The target was a transcriptional regulator from Gammaproteobacteria.

Target sequence: MKARIGIMSNALVQKYMLAIASGKYHREADEPKIWFVSINALGQILNPENIALLRLMTKHQPETISELAALSNRQLSNLSVTLQTLNGHGFVELIKTGRKVKPKALYTDFEIIVDSAFEARINAA

Starting antibody Fv, numbered sequentially along each chain: VH: QVQLVQSGAEVKKPGASVKVSCKASGYTYAIDYSHWVRQAPGQGLEWMGRILPRFGFTKYAPRLQDRVTMTRDTSTSTVYMELSSLRSEDTAVYYCARDDDNEKDYTVSLAYWGQGTTVTVSS VL: DVVMTQSPLSLPVTLGQPASISCKSSQSLVNPAGHNVLNWFQQRPGQSPRRLIYKASTRASGVPDRFSGSGSGTDFTLKISRVEAEDVGVYYCMQSIETPWTFGQGTRLEIK

Here is the predicted structure of the unmutated complex.
């Protein structure tokens, strides 16, 4: 399943979210649920190395972050920070079982949407 | 290209342990999981667990996790499966299996199988 | 655990006739990349299992084109277009989306 990612300023995202919560705007089924303020901000998170990490998680289903570190040849501390960031954006689920954490990729493919007509509609609302 | 050669048949008494080896030939030993699957006489296949031989990470089937241990010897490209506290229902053919190293398919399947090791548990 | 249910468990077939084996999973086998993580194996009498199909429909190298796989989500089918004597054996489906990996009960294919 592809993640649909929208690019829109923080101010417009806040206006969009308020319009939904107040009932002034109703989401269409195909609208993005993950938002970044810019393509540059997205690129800091979904770089080639992190996309490769999502693919390793999908293929091998490692049981722990330590196992993923071994598969990806990454330092454990750096990987933990990266996984927390990916989790915060909705790309990874971190499943706790006792003291162990299983990282699970939610997506491996992405659609990036910059839609000026949509931005104009949100701004006018 | 990958060939998996297992140790010979074993006869054990209940309560004993058995250790089965699987030696890989070919280049993919260190970067892929090795799996163990068993088959009781006239029965289906049961996945027992896996080991990542380079680093020793394991995952065992919950039904067996208190009795199974998987280890490796990276210098000989060999993995081991040890099953303790043997019961008559552990009588089975034990297979090692590995996937091919195809990163682009995003899936794991068991492409290569050892010849099997018969373990008989009888009093 | 993901439960895999095969039908039929016994499949007598006349030489040259088609055969069809069903495999159903207790949950979706679609992974984040959109692949159906469903595998088919053949076990001839006295031999180790042999991979036939992976990703539900991809034929493994060296497998004759009379074998085909289809289905998605929870419902899968293995077909043999014309059964040959060498096809005698037990056929297993296996999911590898979630540990513990699990097999169907097996379908014993016999020549009438």
């Amino acid at each position: 399943m592809k993640a649909r990612i929208g690019i829109m300023s923080n101010a417009l995202v806040q206006k969009y979210m308020l319009a939904i919560a107040s009932g002034k705007y109703h989401r269409e089924a195909d609208e993005p649920k993950i938002w970044f303020v810019s393509i540059n901000a997205l690129g800091q998170i979904l770089n080639p190395e992190n996309i490769a990490l999502l693919r390793l998680m999908t293929k091998h289903q490692p049981e722990t972050i330590s196992e993923l570190a071994a598969l990806s040849n990454r330092q454990l501390s750096n990987l933990s920070v990266t996984l927390q960031t990916l989790n915060g954006h909705g790309f990874v689920e971190l499943i706790k079982t006792g003291r162990k954490v299983k990282p699970k990729a939610l997506y491996t493919d992405f659609e990036i949407i910059v839609d000026s007509a949509f931005e104009a509609r949100i701004n006018a609302a | 290209q990958v060939q998996l050669v297992q140790s010979g048949a074993e006869v054990k008494k209940p309560g004993a342990s058995v250790k089965v080896s699987c030696k890989a030939s070919g280049y993919t030993y260190a970067i892929d999981y090795s799996h163990w699957v068993r088959q009781a006489p006239g029965q289906g296949l049961e996945w027992m667990g896996r080991i990542l031989p380079r680093f020793g990470f394991t995952k065992y089937a919950p039904r067996l996790q208190d009795r199974v241990t998987m280890t490796r010897d990276t210098s000989t490209s060999t993995v081991y499966m040890e099953l303790s506290s043997l019961r008559s229902e552990d009588t089975a053919v034990y297979y090692c299996a590995r996937d091919d190293d195809n990163e682009k398919d995003y899936t794991v399947s068991l492409a290569y199988w050892g010849q099997g090791t018969t373990v008989t548990v009888s009093s | 655990d993901v439960v895999m249910t095969q039908s039929p468990l016994s499949l007598p077939v006349t030489l040259g006739q088609p055969a069809s084996i069903s495999c159903k999973s207790s949950q979706s086998l679609v992974n984040p990349a959109g692949h159906n993580v469903l595998n088919w194996f053949q076990q001839r009498p006295g031999q180790s299992p042999r991979r036939l199909i992976y990703k539900a429909s991809t034929r493994a190298s060296g497998v004759p084109d009379r074998f085909s796989g289809s289905g998605s989500g929870t419902d899968f089918t293995l077909k043999i277009s014309r059964v040959e004597a060498e096809d005698v054996g037990v056929y297993y489906c296996m999911q590898s989306i979630e540990t513990p990996w699990t097999f169907g009960q097996g379908t014993r294919l016999e020549i009438k």

All structures and binding effects described here were computed and would need experimental confirmation.

The first round combined heavy-chain Y106→R + light-chain N31→I + light-chain I97→R. The tyrosine had packed against and hydrogen-bonded to target R55, the asparagine had rested on target T58, and the isoleucine had grazed target Q61. The variant came out far behind the starting design in the prediction and was dropped. It could not be placed reliably on the target, so no contacts were available to explain the loss.

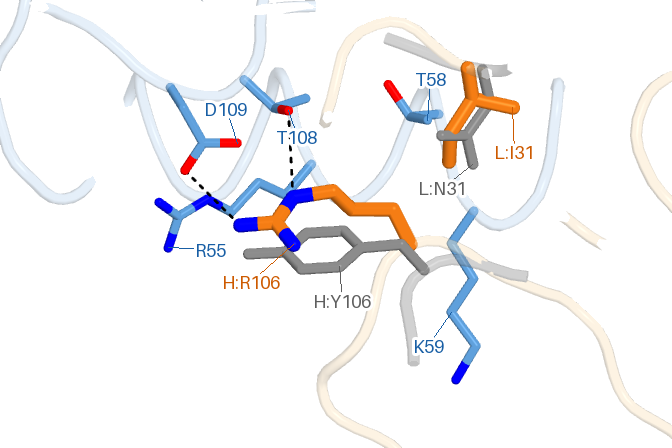
Heavy-chain Y106→R + light-chain N31→I near target R55 and T58, with old side chains gray, new ones orange and target residues blue. These views use one predicted model apiece and draw its polar contacts as dashes; the text counts only contacts that most of the models share.

Round two tested heavy-chain F55→Y + V108→I, at positions that lay against target A70 and K59, respectively. Predicted affinity increased, making this the running best. The tyrosine kept the A70 contact, while the isoleucine reached target H60 as well as K59. Elsewhere, heavy-chain I31 settled against target L71, and heavy-chain D101 formed a salt bridge with target K59. Fuller packing and charge pairing may have helped, although neither substitution was tested alone.

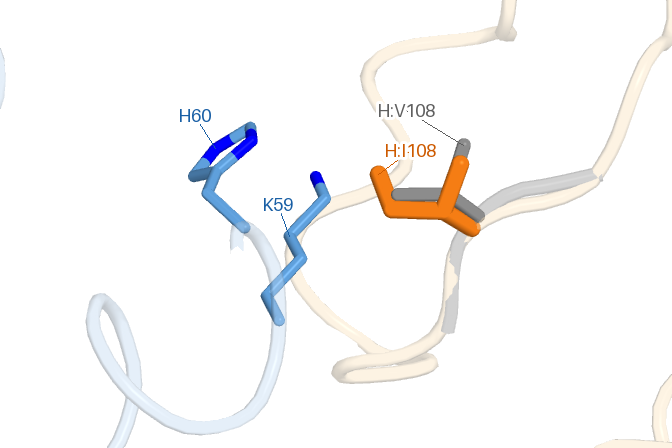
Heavy-chain V108→I beside target K59 and H60.

In round three, heavy-chain I31→R + F57→T + Y106→N replaced the isoleucine on target L71, the phenylalanine spanning target S66, E67 and A70, and the tyrosine bonded to target R55. The combination was predicted to weaken binding greatly and was not kept. No dependable complex emerged. One plausible cost was that a small threonine could not cover the target helix as an aromatic ring had.

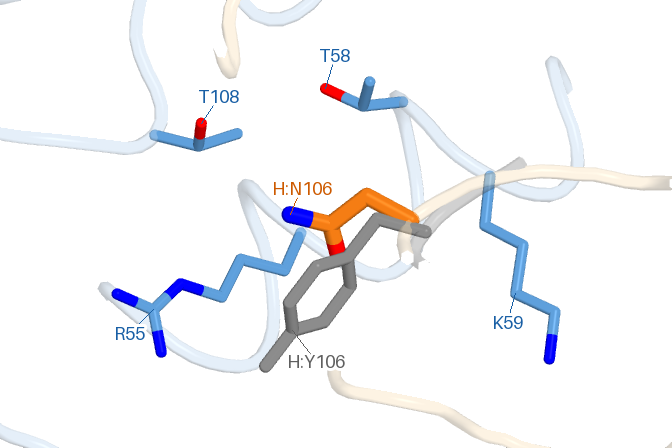
Heavy-chain Y106→N with target R55, T58 and K59.

Heavy-chain D101→I + heavy-chain I108→E + light-chain N31→M followed in round four. The aspartate had paired with target K59, the isoleucine had contacted target K59 and H60, and the asparagine had met target T58. Predicted affinity decreased sharply, and the running best stood. The binding geometry was uncertain, but removing a salt bridge while putting a charge into a nonpolar packing position could have been costly.

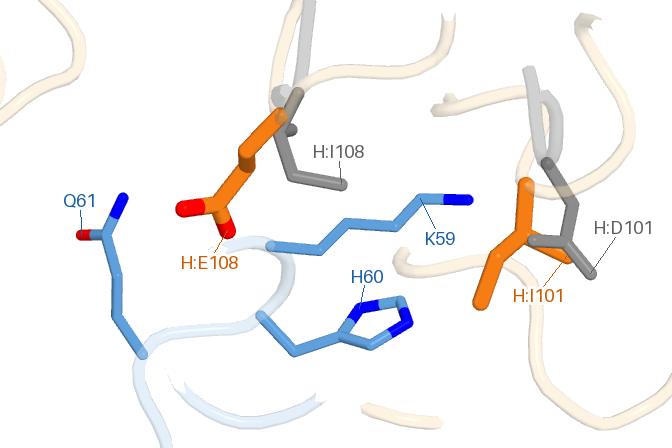
Heavy-chain D101→I + I108→E, overlaid on the earlier pose near target K59, H60 and Q61.

Round five introduced heavy-chain Y55→F + heavy-chain Y106→P + light-chain V37→L. The two tyrosines had contacted target A70 and R55, respectively, whereas the valine had no stable partner. This variant came out ahead in the prediction and became the running best. The restored phenylalanine stayed on target A70, the proline lay against target K59, and the leucine brushed target Q61. Heavy-chain I108 shifted from target K59 to Q61, while heavy-chain I31 loosened from target L71 and light-chain I97 lost a backbone hydrogen bond to target Q61. The tyrosine's bond to target R55 thus appeared dispensable, making its loss alone an unlikely explanation for rounds one and three.

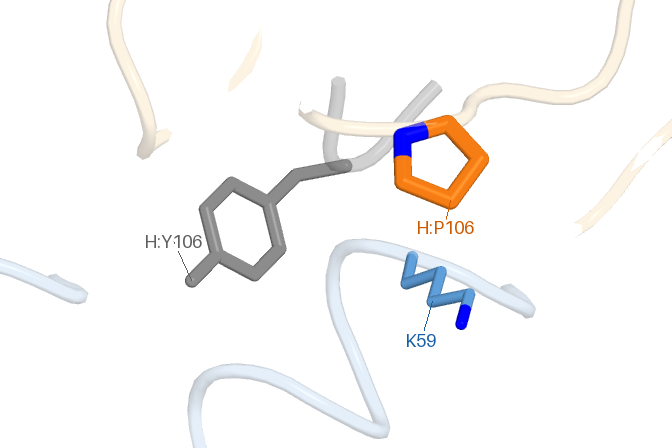
Heavy-chain Y106→P beside target K59, with the old binder overlaid on the new pose.

Of the residues replaced in round six, heavy-chain Y29→S + I31→K + T107→V, only the isoleucine had touched the target, lightly, at H60 and L71. The set was predicted to strengthen binding and was carried forward. The lysine packed against target L56 and L71, the valine skimmed target K59, and the serine made no lasting contact. Target K59 gained backbone hydrogen bonds from heavy-chain N102 and D105 and exchanged heavy-chain P106 for I108, which left target Q61. Both the reach of the lysine's hydrocarbon stem and these loop bonds may have contributed.

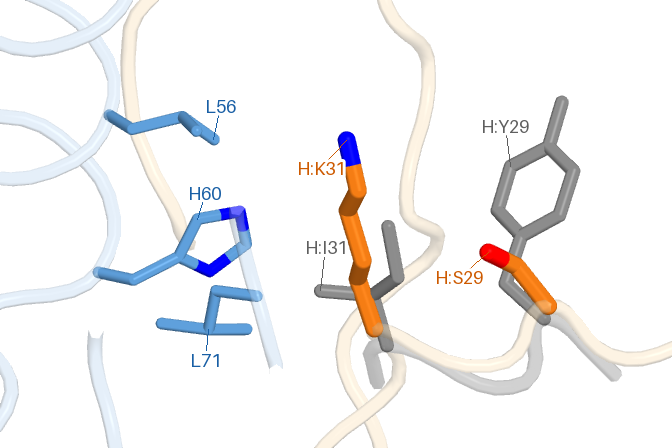
Heavy-chain Y29→S + I31→K, shown with target L56, H60 and L71.

Round seven made heavy-chain K31→V + R50→V + I108→D. The lysine had lain on target L56 and L71, and the isoleucine on target K59. The arginine had formed a salt bridge with target E67 and hydrogen bonds to the backbone of target H60 and Q61. The variant fell far behind in the prediction and was discarded. Although no trustworthy complex was obtained, valine could have supplied none of the arginine's polar bonds, a likely part of the loss.

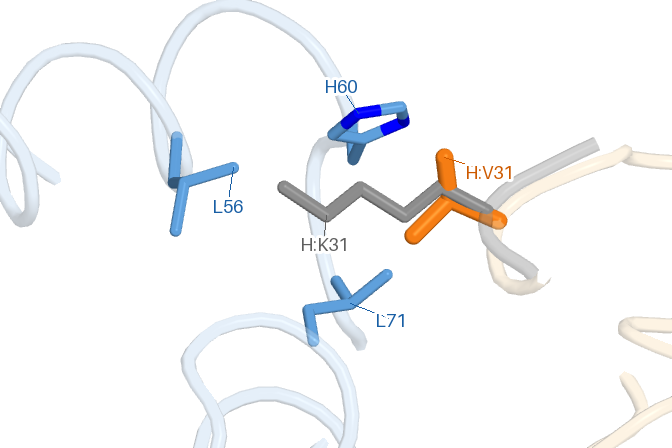
Heavy-chain K31→V, superimposed on the earlier pose near target L56, H60 and L71.

In round eight, heavy-chain F55→G + light-chain N31→Q altered the residues resting on target A70 and T58. Predicted affinity decreased, leaving the running best unchanged. The glycine made no steady contact, and the glutamine only grazed target T58. Light-chain P32 also left target T58, and light-chain S96 lost its backbone bond to target Q61. Heavy-chain R54 moved onto target A70 and N73, apparently without making up for these losses.

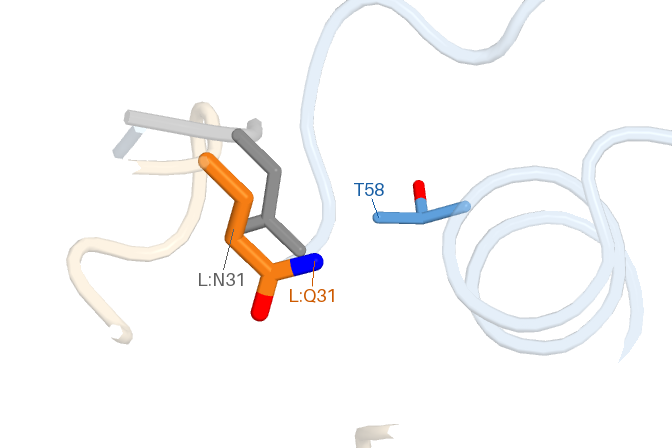
Light-chain N31→Q next to target T58.

Round nine examined heavy-chain F57→S + K59→E + V107→D. The phenylalanine had covered target S66, E67 and A70, the heavy-chain lysine had formed a salt bridge with target E63, and the valine had brushed the target's own K59. A large decrease in predicted affinity ruled the variant out, and its placement was unresolved. Lost ring packing and added negative charge near target E63 and E67 were plausible causes.

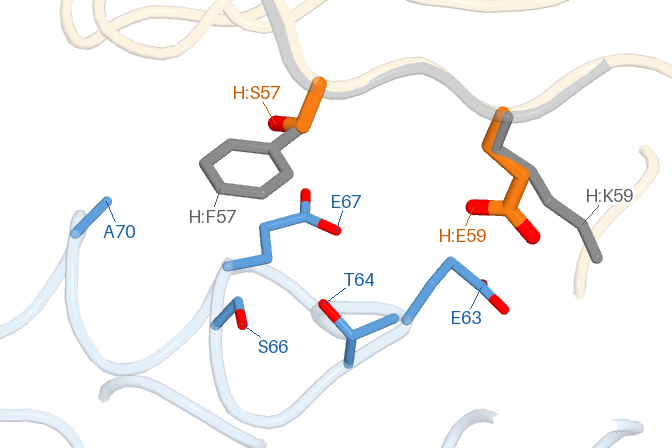
Heavy-chain F57→S + K59→E, laid over the earlier pose beside target E63, S66, E67 and A70.

Round ten joined heavy-chain Y33→K + F57→H + E103→D with light-chain P32→L. The tyrosine had contacted target H60 and hydrogen-bonded to E67, the phenylalanine had spanned target S66, E67 and A70, and the glutamate had skimmed target K59. The proline had touched target T58 and L106 while bonding backbone to backbone with target M1. These substitutions were predicted to weaken binding and were not adopted. The new lysine hydrogen-bonded to target H60 but not E67, the histidine missed target A70, and the aspartate remained peripheral. The leucine kept the M1 bond but lay along target A105 to T108. Heavy-chain R50 lost its bonds to the target backbone, suggesting that a disturbed polar center outweighed the contacts gained.

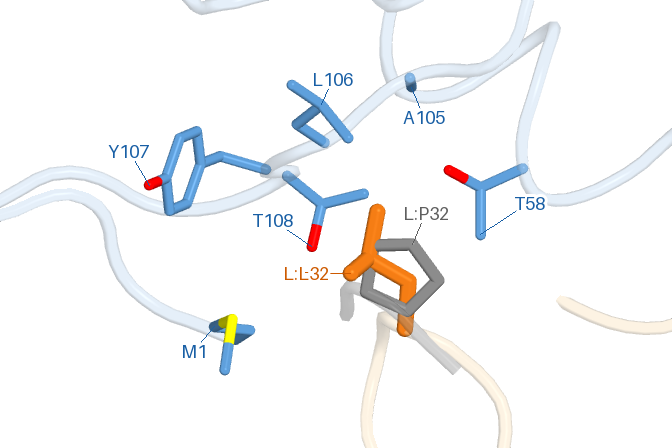
Light-chain P32→L among target M1, T58 and A105 to T108.

Heavy-chain K59→H + D99→T + I108→V accompanied light-chain P32→V in round eleven. The lysine had paired with target E63, the aspartate had lacked a steady partner, the isoleucine had met target K59, and the proline had contacted target M1, T58 and L106. The variant came out ahead in the prediction and took over as the running best. Both valines preserved their predecessors' contacts, and the histidine lay against target E63 without a salt bridge. Heavy-chain D101 gained packing and a hydrogen bond with target H60, while the backbone bond to target Q61 passed from light-chain S96 to I97. Closer engagement of target H60 may explain the gain, which could not be assigned to one substitution.

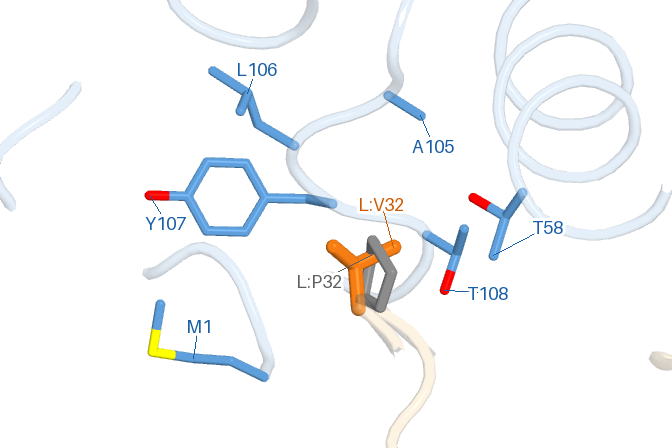
Light-chain P32→V with target M1, T58 and L106.

Round twelve tried heavy-chain K31→S + heavy-chain F55→I + light-chain N31→Y. The lysine had packed against target L56 and L71 and the phenylalanine against target A70, while the asparagine now only grazed target T58. Predicted affinity decreased steeply, so the running best was retained. The serine scarcely reached target L71, the isoleucine stayed on target A70, and the tyrosine spread over target T58, Q61 and K104. Despite further new contacts elsewhere, heavy-chain R50 and D101 both lost their hydrogen bonds to target H60. As in round ten, gains at the edge seemed unable to offset losses at the center.

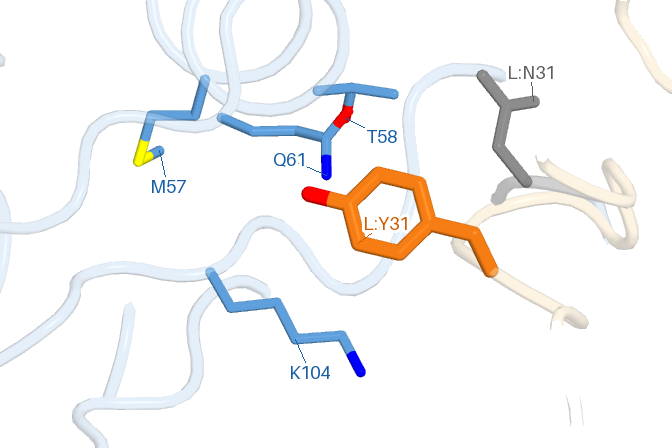
Light-chain N31→Y near target T58, Q61 and K104.

In round thirteen, heavy-chain R50→I + light-chain S96→D replaced the arginine linking target H60, Q61 and E67 and a serine lightly touching target Q61. The pair was predicted to weaken binding severely and was set aside. No reliable arrangement was found. Loss of the arginine's charge and hydrogen bonds was a likely cause, though the added aspartate may also have mattered.

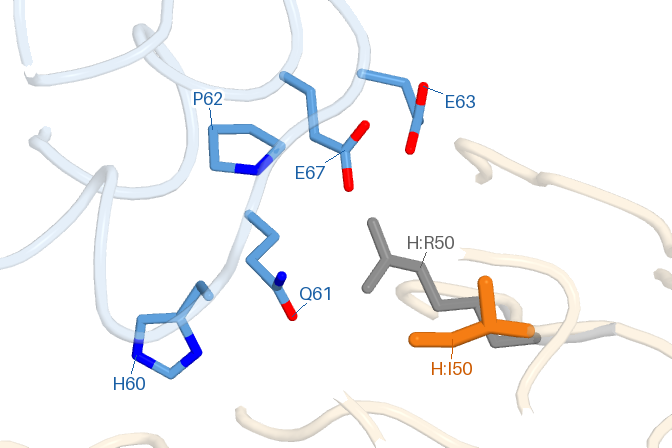
Heavy-chain R50→I, overlaid on the earlier pose by target H60, Q61 and E67.

Round fourteen comprised heavy-chain R50→L + light-chain G34→A + light-chain I97→V. The arginine had held the same three partners, the glycine had brushed target M1, and the isoleucine had made a backbone hydrogen bond to target Q61. The prediction put this variant far behind the running best, which stayed in place. Its contacts could not be established, but leucine presumably shared the inability of valine and isoleucine to satisfy the polar groups facing heavy-chain position 50.

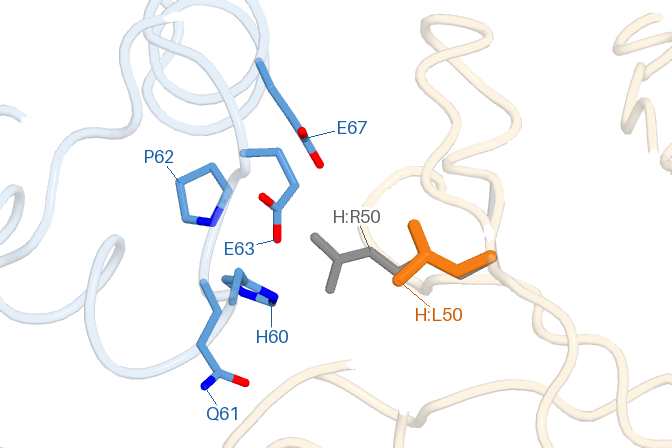
Heavy-chain R50→L, superimposed on the earlier pose with target H60, Q61 and E67.

Round fifteen applied heavy-chain R50→G + F57→Y + D105→P. The arginine had bonded to target H60, Q61 and E67, the phenylalanine had covered target S66, E67 and A70, and the aspartate had made a backbone bond to target K59. Predicted affinity decreased greatly, and the substitutions were rejected. With no credible complex, their effects could not be separated, although the result matched every other variant lacking this arginine.

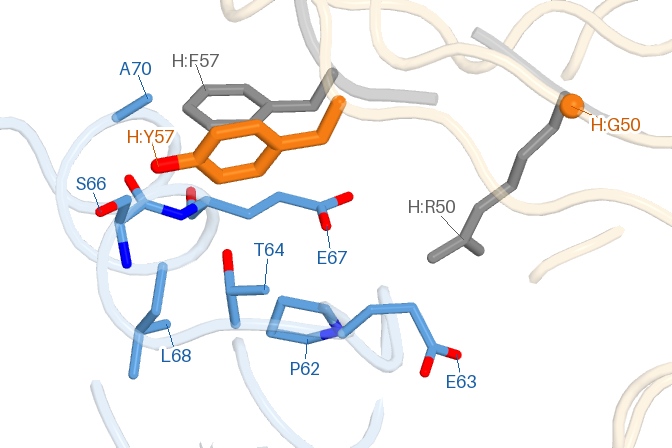
Heavy-chain R50→G + F57→Y, laid over the earlier pose near target E63, S66, E67 and A70.

The best design overall was that of round eleven, which came out far ahead of the start in the prediction and had a confidently modelled interface. It carried heavy-chain Y29→S + I31→K + K59→H + D99→T + Y106→P + T107→V and light-chain P32→V + V37→L.

Final sequence: VH: QVQLVQSGAEVKKPGASVKVSCKASGYTSAKDYSHWVRQAPGQGLEWMGRILPRFGFTHYAPRLQDRVTMTRDTSTSTVYMELSSLRSEDTAVYYCARTDDNEKDPVVSLAYWGQGTTVTVSS VL: DVVMTQSPLSLPVTLGQPASISCKSSQSLVNVAGHNLLNWFQQRPGQSPRRLIYKASTRASGVPDRFSGSGSGTDFTLKISRVEAEDVGVYYCMQSIETPWTFGQGTRLEIK

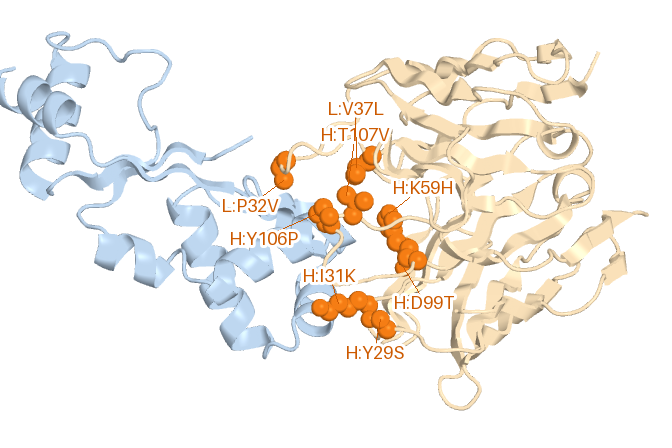
The whole final complex, with the target pale blue, the binder pale orange and side chains differing from the start as orange spheres.

The predictions favored a polar center surrounded by close packing. At the center, heavy-chain R50 supplied a positive charge for target E67 and hydrogen bonds to the backbone of target H60 and Q61, supported by heavy-chain Y33, while acidic heavy-chain D101 engaged target K59 and H60. Around it, the preferred heavy chain had phenylalanines at 55 and 57 and leucine at 52 against the target helix from S66 to L71, a long side chain such as lysine at 31 for target L56 and L71, and valine or isoleucine at 108 beside target K59. Backbone bonds from heavy-chain 102 and 105 and light-chain 32 and 97 completed the site, with compact valine or proline suiting light-chain 32.

The predictions disfavored variants that replaced heavy-chain R50, put small residues at heavy-chain 55 or 57, introduced acids at heavy-chain 59 or 108, or exchanged light-chain N31 for something bulkier. Because substitutions always came in groups, these preferences remained inferences, best supported where the pattern recurred, as it did for heavy-chain R50.